# Nanobody design against a C_GCAxxG_C_C family protein

Target, a C_GCAxxG_C_C family protein from Syntrophomonadaceae: MDKEILTMDTKRASQIAGEEMKKGRNCCQAVLLAAKEVWGIPVDEHILAAAALMGEGMGAGCVCGALSGIIMASGIRQHYQAHPAGNNLPVILHDAFKNEFGVTCCRAIKNKRTLVEKIGRRGCIQLTERAAAIMVEEWEKGNNANEDFCNSTDT

Starting nanobody, numbered sequentially along its chain: QVQLQESGGGSVQAGGSLRLSCVASGSSLRFYMMDWYRQAPGKQRELVAGILSSGNTRYGDFVKGRFTISRDNAKNTVYLQMDSLKPEDTAVYYCAASLYLRSGEEITYWGHGTQVTVSS

Predicted complex (target, then binder):
């Protein structure tokens, strides 16, 4: 079967993160709200309040709030549903983010974007949409790698 | 390619219950988002309930606690338990299975539908 298959959970997470950013949430809050919707994890007003200071790289341009959101959301999920990667999960998520964007600082990522993206929230929204997708993809990769696919490709 | 077959439809008096089933063949449903849609005569098709591969569920506003979607991946089946049925629930109910490809393409497979008729 095609290894390029993803779940609609990935698409939904990306859409919700973008929508929440358009409503005025910061990157961290948007990723958390996407996880709430796709994973059913508890993200209440206190968690969103804690995330409120993560925007714009904690106001300092680093570390990216979207990455922080990925880590926080995955940590909440892991509390209820153990992930096979265990304590390695944060490194896996960090590296996946870095592989996608080249760096982990908002300031450095923005410097690589086009002028249009730099002028508005569009670039931050696109980054956050992709970050939410990475969050879901990486969680699913861990589960798939741990499942013995006898399911595995038979050729 | 997955093929979907709905069953469990029929006629019931208002206040009654029905349980719809959607059985898949050709592929495992484990990675699919599964939805139930309905379409009444003269109306647009509307979402009734959905269940993500994560297991998290969502419902159309009109459902409000009367219906429950569930999935049994071992049986490759999705269910819609419909309680407290109203004549307004009369429609053809469709099962849909959706995937997302890394290319960005969405693929949706549809069942053939099952008729639900709720009498006053």
């Amino acid at each position: 079967m095609d290894k390029e298959i993803l779940t609609m959970d990935t698409k939904r997470a990306s859409q919700i993160a973008g929508e929440e950013m358009k409503k005025g949430r910061n990157c961290c809050q948007a990723v958390l709200l996407a996880a709430k919707e796709v994973w059913g994890i508890p993200v209440d007003e206190h968690i969103l309040a804690a995330a409120a200071l993560m925007g714009e790289g904690m106001g300092a341009g680093c570390v990216c709030g979207a990455l922080s959101g990925i880590i926080m959301a995955s940590g909440i999920r892991q509390h209820y549903q153990a992930h096979p990667a265990g304590n390695n999960l944060p490194v896996i998520l960090h590296d996946a983010f870095k592989n996608e964007f080249g760096v982990t600082c908002c300031r450095a990522i923005k410097n690589k974007r086009t002028l249009v993206e730099k002028i508005g929230r569009r670039g931050c929204i696109q980054l956050t949409e992709r970050a939410a997708a990475i969050m879901v993809e990486e969680w699913e990769k861990g589960n798939n790698a741990n499942e013995d696919f006898c399911n595995s490709t038979d050729t | 390619q997955v093929q979907l077959q709905e069953s469990g439809g029929g006629s019931v008096q208002a206040g009654g219950s029905l349980r719809l089933s959607c059985v898949a063949s050709g592929s495992s449903l484990r990675f699919y988002m599964m939805d139930w849609y309905r379409q009444a005569p003269g109306k647009q098709r509307e979402l009734v309930a959905g269940i993500l591969s994560s297991g998290n569920t969502r419902y159309g506003d009109f459902v409000k606690g009367r219906f429950t979607i569930s999935r049994d991946n071992a049986k490759n089946t999705v269910y819609l338990q419909m309680d407290s049925l109203k004549p307004e629930d009369t429609a053809v109910y469709y099962c849909a299975a959706s995937l997302y490809l890394r290319s960005g393409e969405e693929i949706t497979y549809w069942g053939h539908g099952t008729q639900v008729t709720v009498s006053s």

All structures and binding outcomes here were computed, and none was measured in an assay.

## 1. Y100W and R102Y

Both changes fell in the binder's CDR3. Tyr100 shared a backbone hydrogen bond with target Leu6 and lay against Leu6, Met8, Thr10 and Lys11. Arg102 shared one with target Glu4, touched Leu6, and formed salt bridges with Glu4 and Glu137.

The pair was predicted to underperform the starting design by a wide margin, and no reliable binding pose emerged. Extra bulk at position 100 or lost charge at 102 could have been responsible.

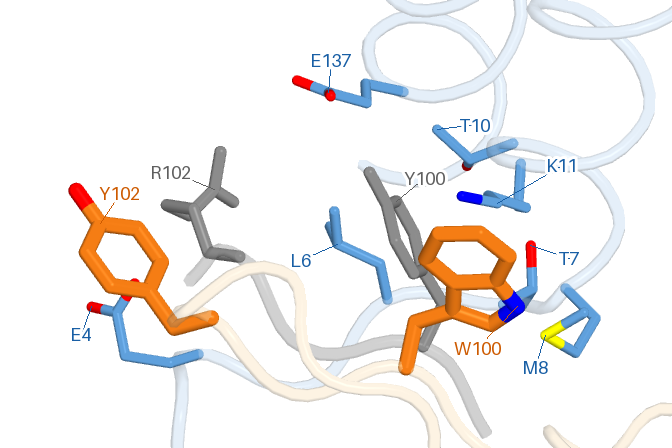
Y100W and R102Y overlaid on the earlier pose near target Glu4, Leu6 and Glu137, with old side chains gray, new ones orange and target residues blue. These views use one predicted model apiece and draw its polar contacts as dashes; the text follows the consensus of the predictions, so the two can differ.

## 2. Y100Q

This design changed only Tyr100, whose ring spanned target Leu6 and the helical residues Met8, Thr10 and Lys11.

Y100Q was a large predicted loss for binding. The complex could not be modelled with confidence, suggesting that a flexible amide could not replace the ring's broad surface.

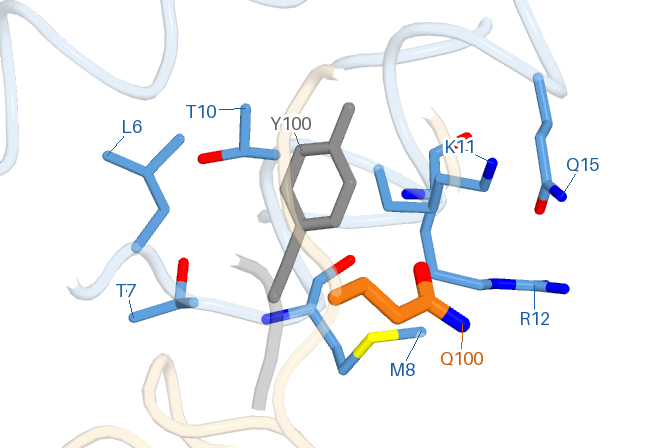
Y100Q overlaid on the earlier pose beside target Leu6, Met8, Thr10 and Lys11.

## 3. S98Y

Ser98, a small CDR3 residue resting against target Met8, became tyrosine.

Variant S98Y behaved in the model as a severely compromised binder, with no dependable pose. There was probably too little room for a ring.

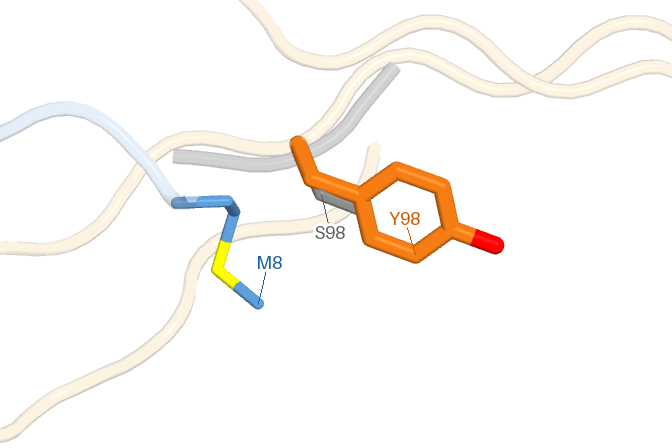
S98Y beside target Met8.

## 4. M33E

Met33 in CDR1, which also touched target Met8, became glutamate.

The change was predicted to outperform the starting design, and this variant became the current lead. Glu33 kept the Met8 contact and added a salt bridge to target Arg12. Its methylene groups apparently preserved the packing while its carboxylate answered the nearby positive charge.

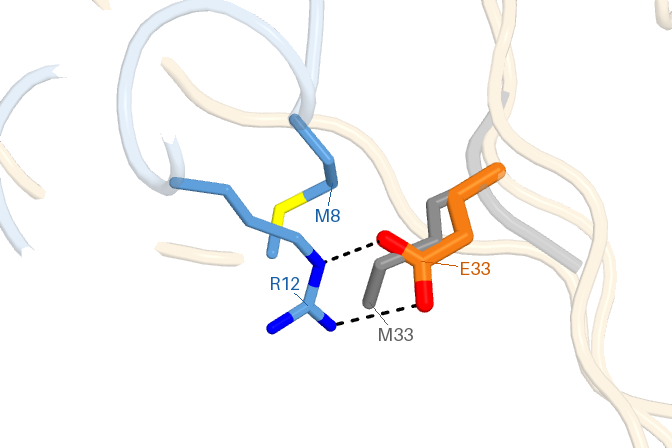
M33E with target Met8 and Arg12.

## 5. E106D

Glu106 in CDR3 touched target Met8 and formed a salt bridge with Lys11. Aspartate shortened it by one carbon.

E106D was a large computed loss for binding and was set aside. Asp106 retained the same interactions, so the contacts did not explain the result.

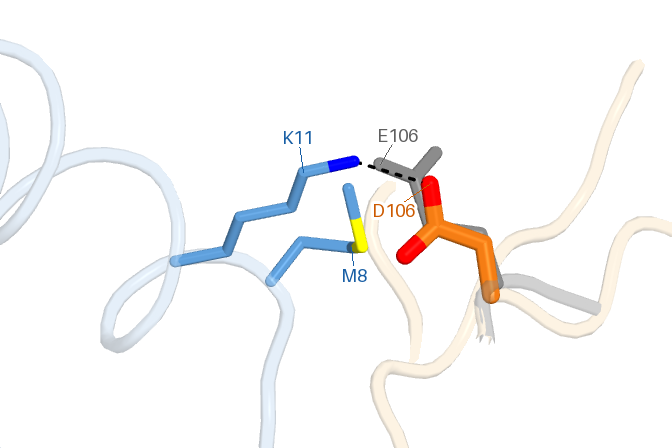
E106D with target Met8 and Lys11.

## 6. F31R

Phe31 in CDR1, lying against target Thr7 and Asn144, became arginine.

Variant F31R behaved as an improved binder in the prediction and became the current lead, with Glu33 retained. Arg31 exchanged the old contacts for a salt bridge to target Asp2. A positive charge plausibly suited this region, which also held the target's acidic Glu147 and Asp148.

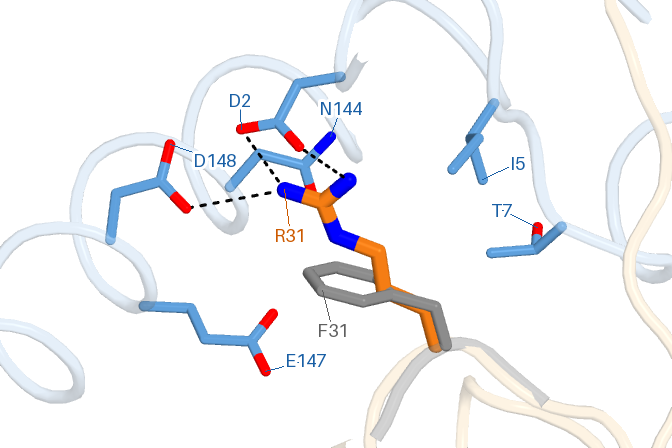
F31R among target Asp2, Thr7, Asn144, Glu147 and Asp148.

## 7. L52F and E106D

Leu52 in CDR2, touching target Asp9 and Val38, became phenylalanine. Glu106, the partner of target Lys11, again became aspartate.

The pair was predicted to roughly match the current lead and was not kept. Phe52 additionally reached target Arg12 and Asp106 held its contacts, while binder Arg30 lost a salt bridge to target Glu147. The earlier penalty for Asp106 did not reappear, so its effect seemed to depend on the surrounding sequence.

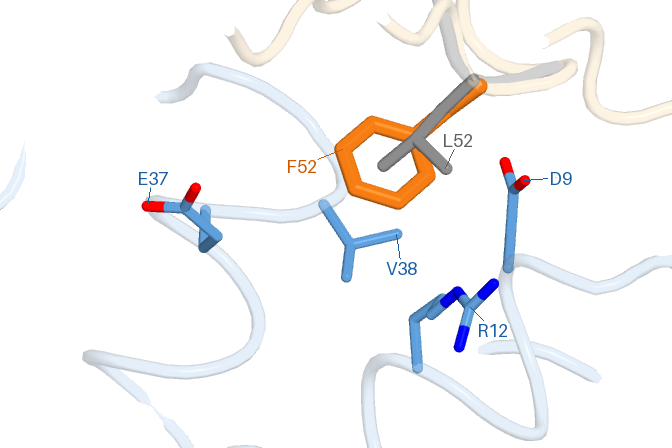
L52F with target Asp9, Arg12 and Val38.

## 8. R31F and L101S

Arg31, paired with target Asp2, reverted to phenylalanine. Leu101 in CDR3, which lay against target Ile5, became serine.

Together the changes were a predicted loss for binding. Phe31 touched target Asn144, and Ser101 only grazed Glu4, Ile5 and Leu6. The reversion undid an earlier gain, and thinner hydrophobic cover over Ile5 may have added to the cost.

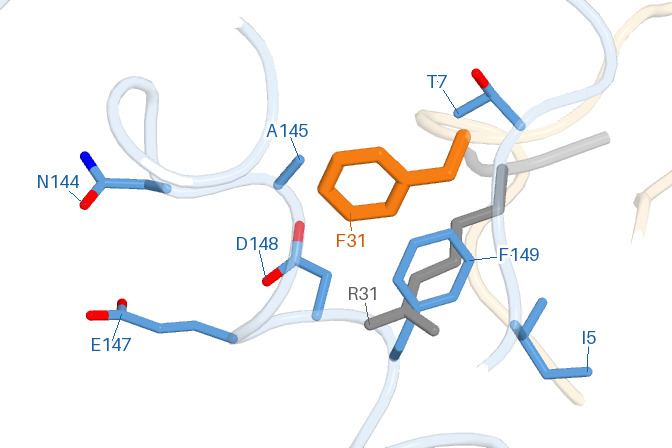
R31F near target Thr7, Asn144 and Glu147.

## 9. L99V

Leu99, another CDR3 contact for target Ile5, was shortened to valine.

Variant L99V behaved as a compromised binder in the model. Val99 still touched Ile5, but binder Arg102 lost its salt bridge to target Glu137. The shorter, β-branched side chain may have altered how the loop sat.

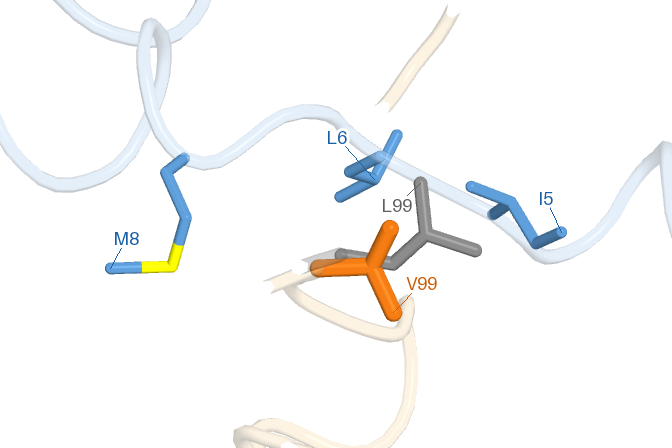
L99V with target Ile5, Leu6 and Met8.

## 10. R58K

Arg58 in CDR2, close to the like charge of target Arg12, became lysine.

The change was predicted to perform about as well as the current lead and was not adopted. Lys58 remained positive and near Arg12, so any repulsion presumably persisted.

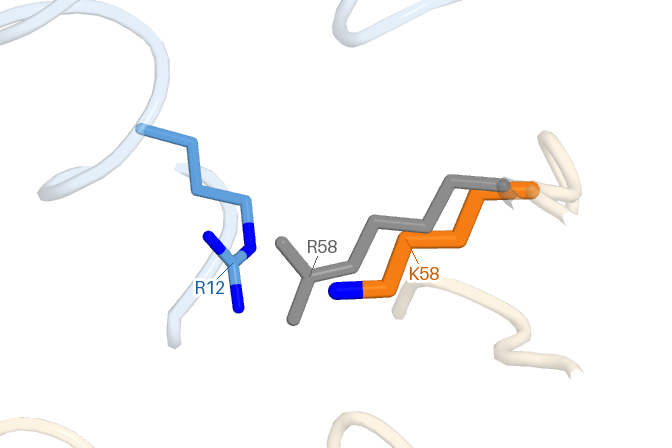
R58K beside target Arg12.

## 11. L101I and E106D

Leu101, against target Ile5, became isoleucine. Glu106, against target Met8 and Lys11, became aspartate.

The pair was a predicted gain for binding, and both changes joined Arg31 and Glu33 in the current lead. Ile101 touched target Lys3 as well as Ile5. Asp106 left Met8 but kept the Lys11 salt bridge, and binder Arg30 switched from target Glu147 to Asp148. Broader packing at 101 may have helped, but L101I was never tested alone and could not take sole credit.

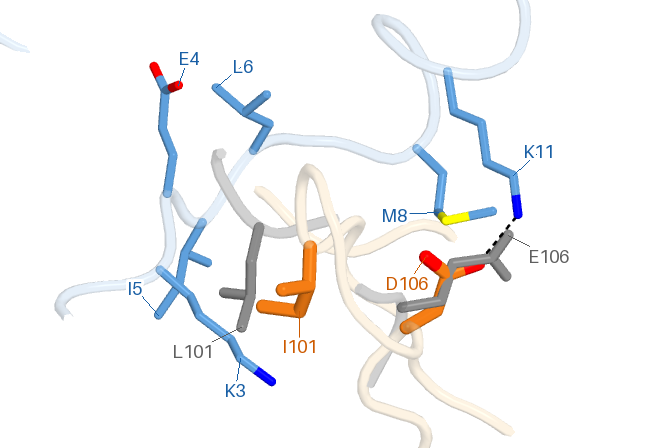
L101I and E106D with target Lys3, Ile5, Met8 and Lys11.

## 12. L99S

Leu99, in contact with target Ile5, became serine.

Variant L99S behaved in the prediction as a badly compromised binder. Ser99 hardly reached the target, and although binder Arg30 regained target Glu147, Tyr100 lost target Met8 and Ile101 lost target Ile5. Leucine therefore seemed to support its neighbours' packing as well as its own.

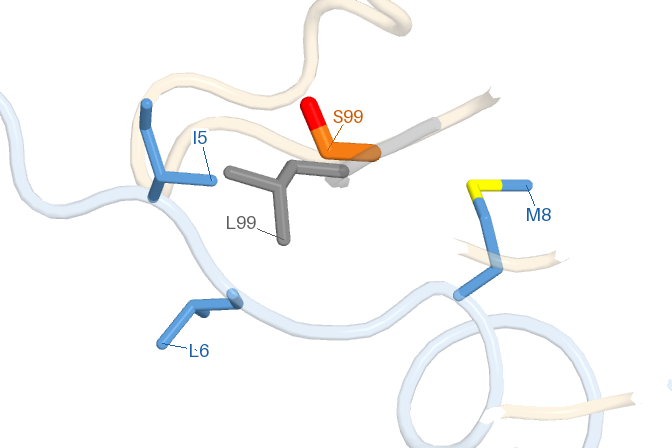
L99S near target Ile5, Leu6 and Met8.

## 13. Y100D

Tyr100, spanning target Leu6, Met8, Thr10 and Lys11, became aspartate.

The change was predicted to underperform the current lead greatly, and no trustworthy pose was found. Even with target Lys11 nearby, a short acid was apparently a poor substitute for the ring.

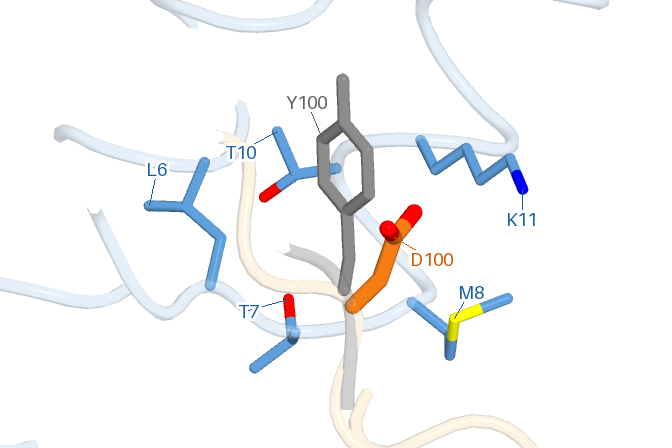
Y100D overlaid on the earlier pose beside target Leu6, Met8 and Lys11.

## 14. N56V

Asn56 in CDR2, which hydrogen-bonded to the backbone of target Glu37 and touched Trp39 and Gly40, became valine.

N56V was computed to be roughly binding-neutral and was not kept. Val56 retained only the Trp39 contact. Either the hydrogen bond contributed little or hydrophobic packing made up for it.

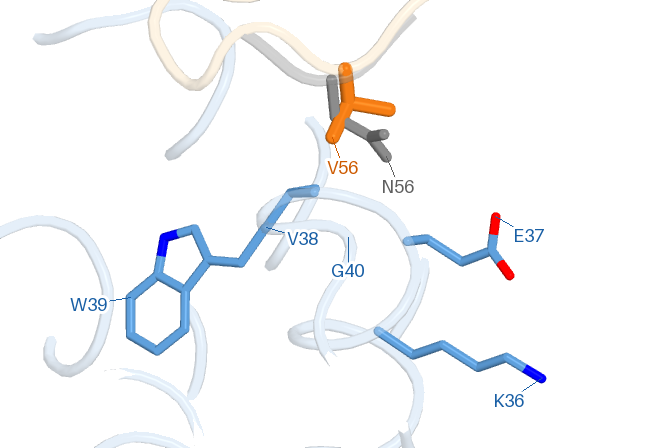
N56V with target Glu37, Trp39 and Gly40.

## 15. L99T and Y100I

Leu99, against target Ile5, became threonine. Tyr100, covering the target from Leu6 to Lys11, became isoleucine.

This variant behaved as a much poorer binder in the model, and its pose shifted. Thr99 traded Ile5 for a hydrogen bond to the target Leu6 backbone, and Ile100 lost target Thr10. Binder Arg30, Leu52 and Arg102 lost contacts too, while Arg31 gained a hydrogen bond to target Asn144. The new polar bonds apparently could not repay the lost packing.

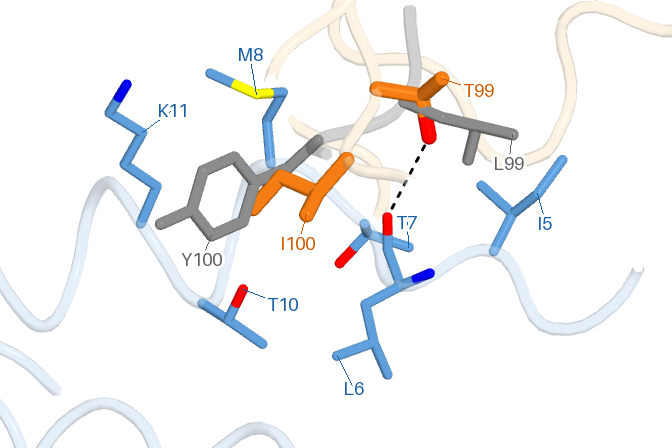
L99T and Y100I with target Ile5, Leu6, Thr10 and Lys11.

## 16. S98A and Y100I

Ser98, beside target Met8, became alanine, and Tyr100, which reached target Thr10 and Lys11, again became isoleucine.

The pair was predicted to fall far short of the current lead. Ala98 kept Met8, but Ile100 held only target Leu6 and Met8, and binder Arg30, Ile101 and Arg102 each lost a contact. Isoleucine's shorter reach was a plausible cause, though neither change was isolated.

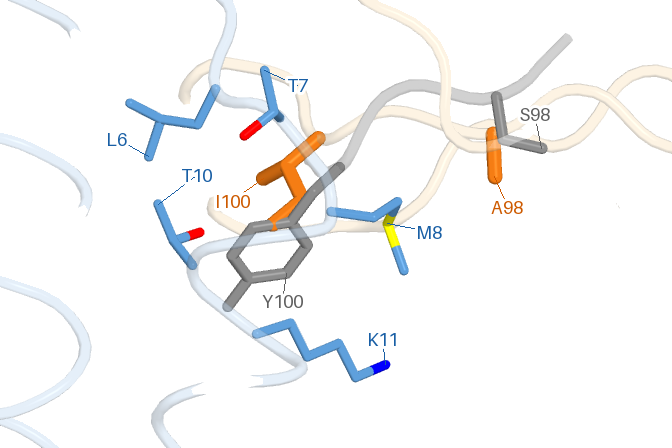
S98A and Y100I with target Leu6, Met8, Thr10 and Lys11.

## 17. L99F and R102K

Leu99, against target Ile5, became phenylalanine. Arg102, bridging target Glu4 and Glu137, became lysine.

The combination was a predicted loss for binding. Phe99 still touched Ile5, but binder Tyr100 and Ile101 lost packing. Lys102 kept target Glu4, lost Glu137 and approached the positive Arg130. The bulky ring may have displaced the loop, or lysine may have lacked the span of arginine's guanidinium group.

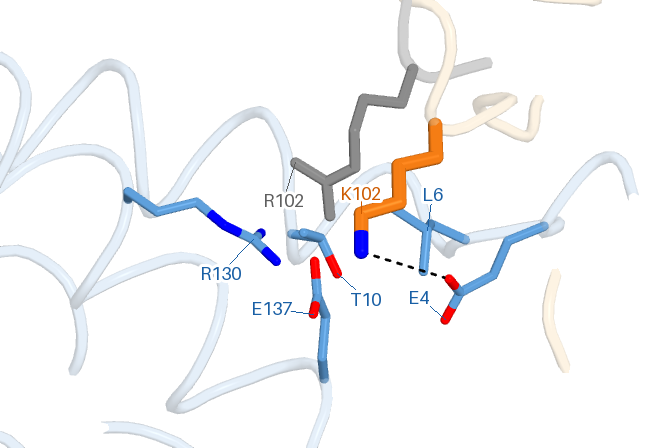
R102K with target Glu4, Arg130 and Glu137.

## 18. R31F and L99E

Arg31, which in the current lead rested against target Thr7, reverted to phenylalanine. Leu99, against target Ile5, became glutamate.

The variant behaved computationally as a severely compromised binder and could not be placed reliably. A carboxylate beside hydrophobic Ile5 was probably unfavorable, and the reversion may also have contributed.

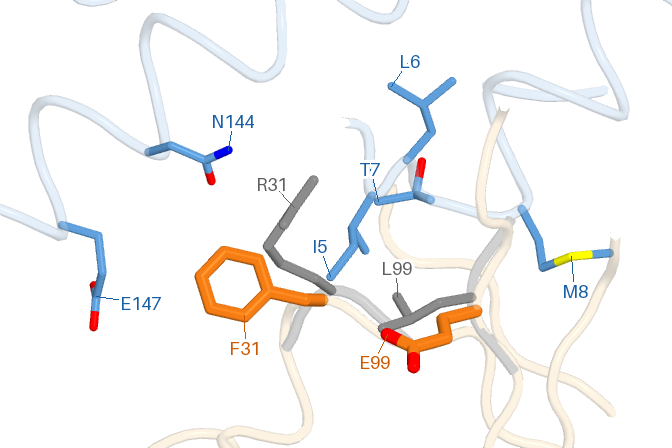
R31F and L99E near target Ile5, Thr7 and Asn144.

## The final design and what the target wants

Design 11, carrying F31R, M33E, L101I and E106D, was the best overall. It was predicted to bind far better than the starting design, with moderate confidence in the modelled interface.

Final sequence: QVQLQESGGGSVQAGGSLRLSCVASGSSLRRYEMDWYRQAPGKQRELVAGILSSGNTRYGDFVKGRFTISRDNAKNTVYLQMDSLKPEDTAVYYCAASLYIRSGEDITYWGHGTQVTVSS

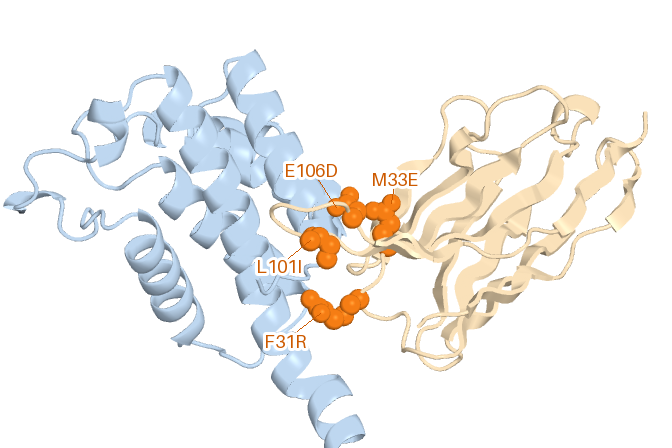
The final complex, with the target pale blue, the binder pale orange and side chains that differ from the start as orange spheres.

The predictions favored a CDR3 fitted closely to the target's N-terminal loop and adjoining helix. In the binder, this meant a small residue at 98, leucine at 99 and an aliphatic residue at 101 over target Ile5, and tyrosine at 100 stretching from target Leu6 to Lys11.

They also favored complementary charges around that core: Glu33 for target Arg12, Arg102 for target Glu4 and Glu137, and an acid at 106 for target Lys11, with aspartate acceptable only in some backgrounds. Arginine was preferred to phenylalanine at 31, although its Asp2 salt bridge did not persist. In CDR2, Ser53 and Ser54 hydrogen-bonded to target Asp9, while positions 52, 56 and 58 appeared tolerant of the changes tried.

The predictions argued against replacing Tyr100, putting bulk at 98, making 99 smaller or polar, and giving up the link from Arg102 to target Glu137.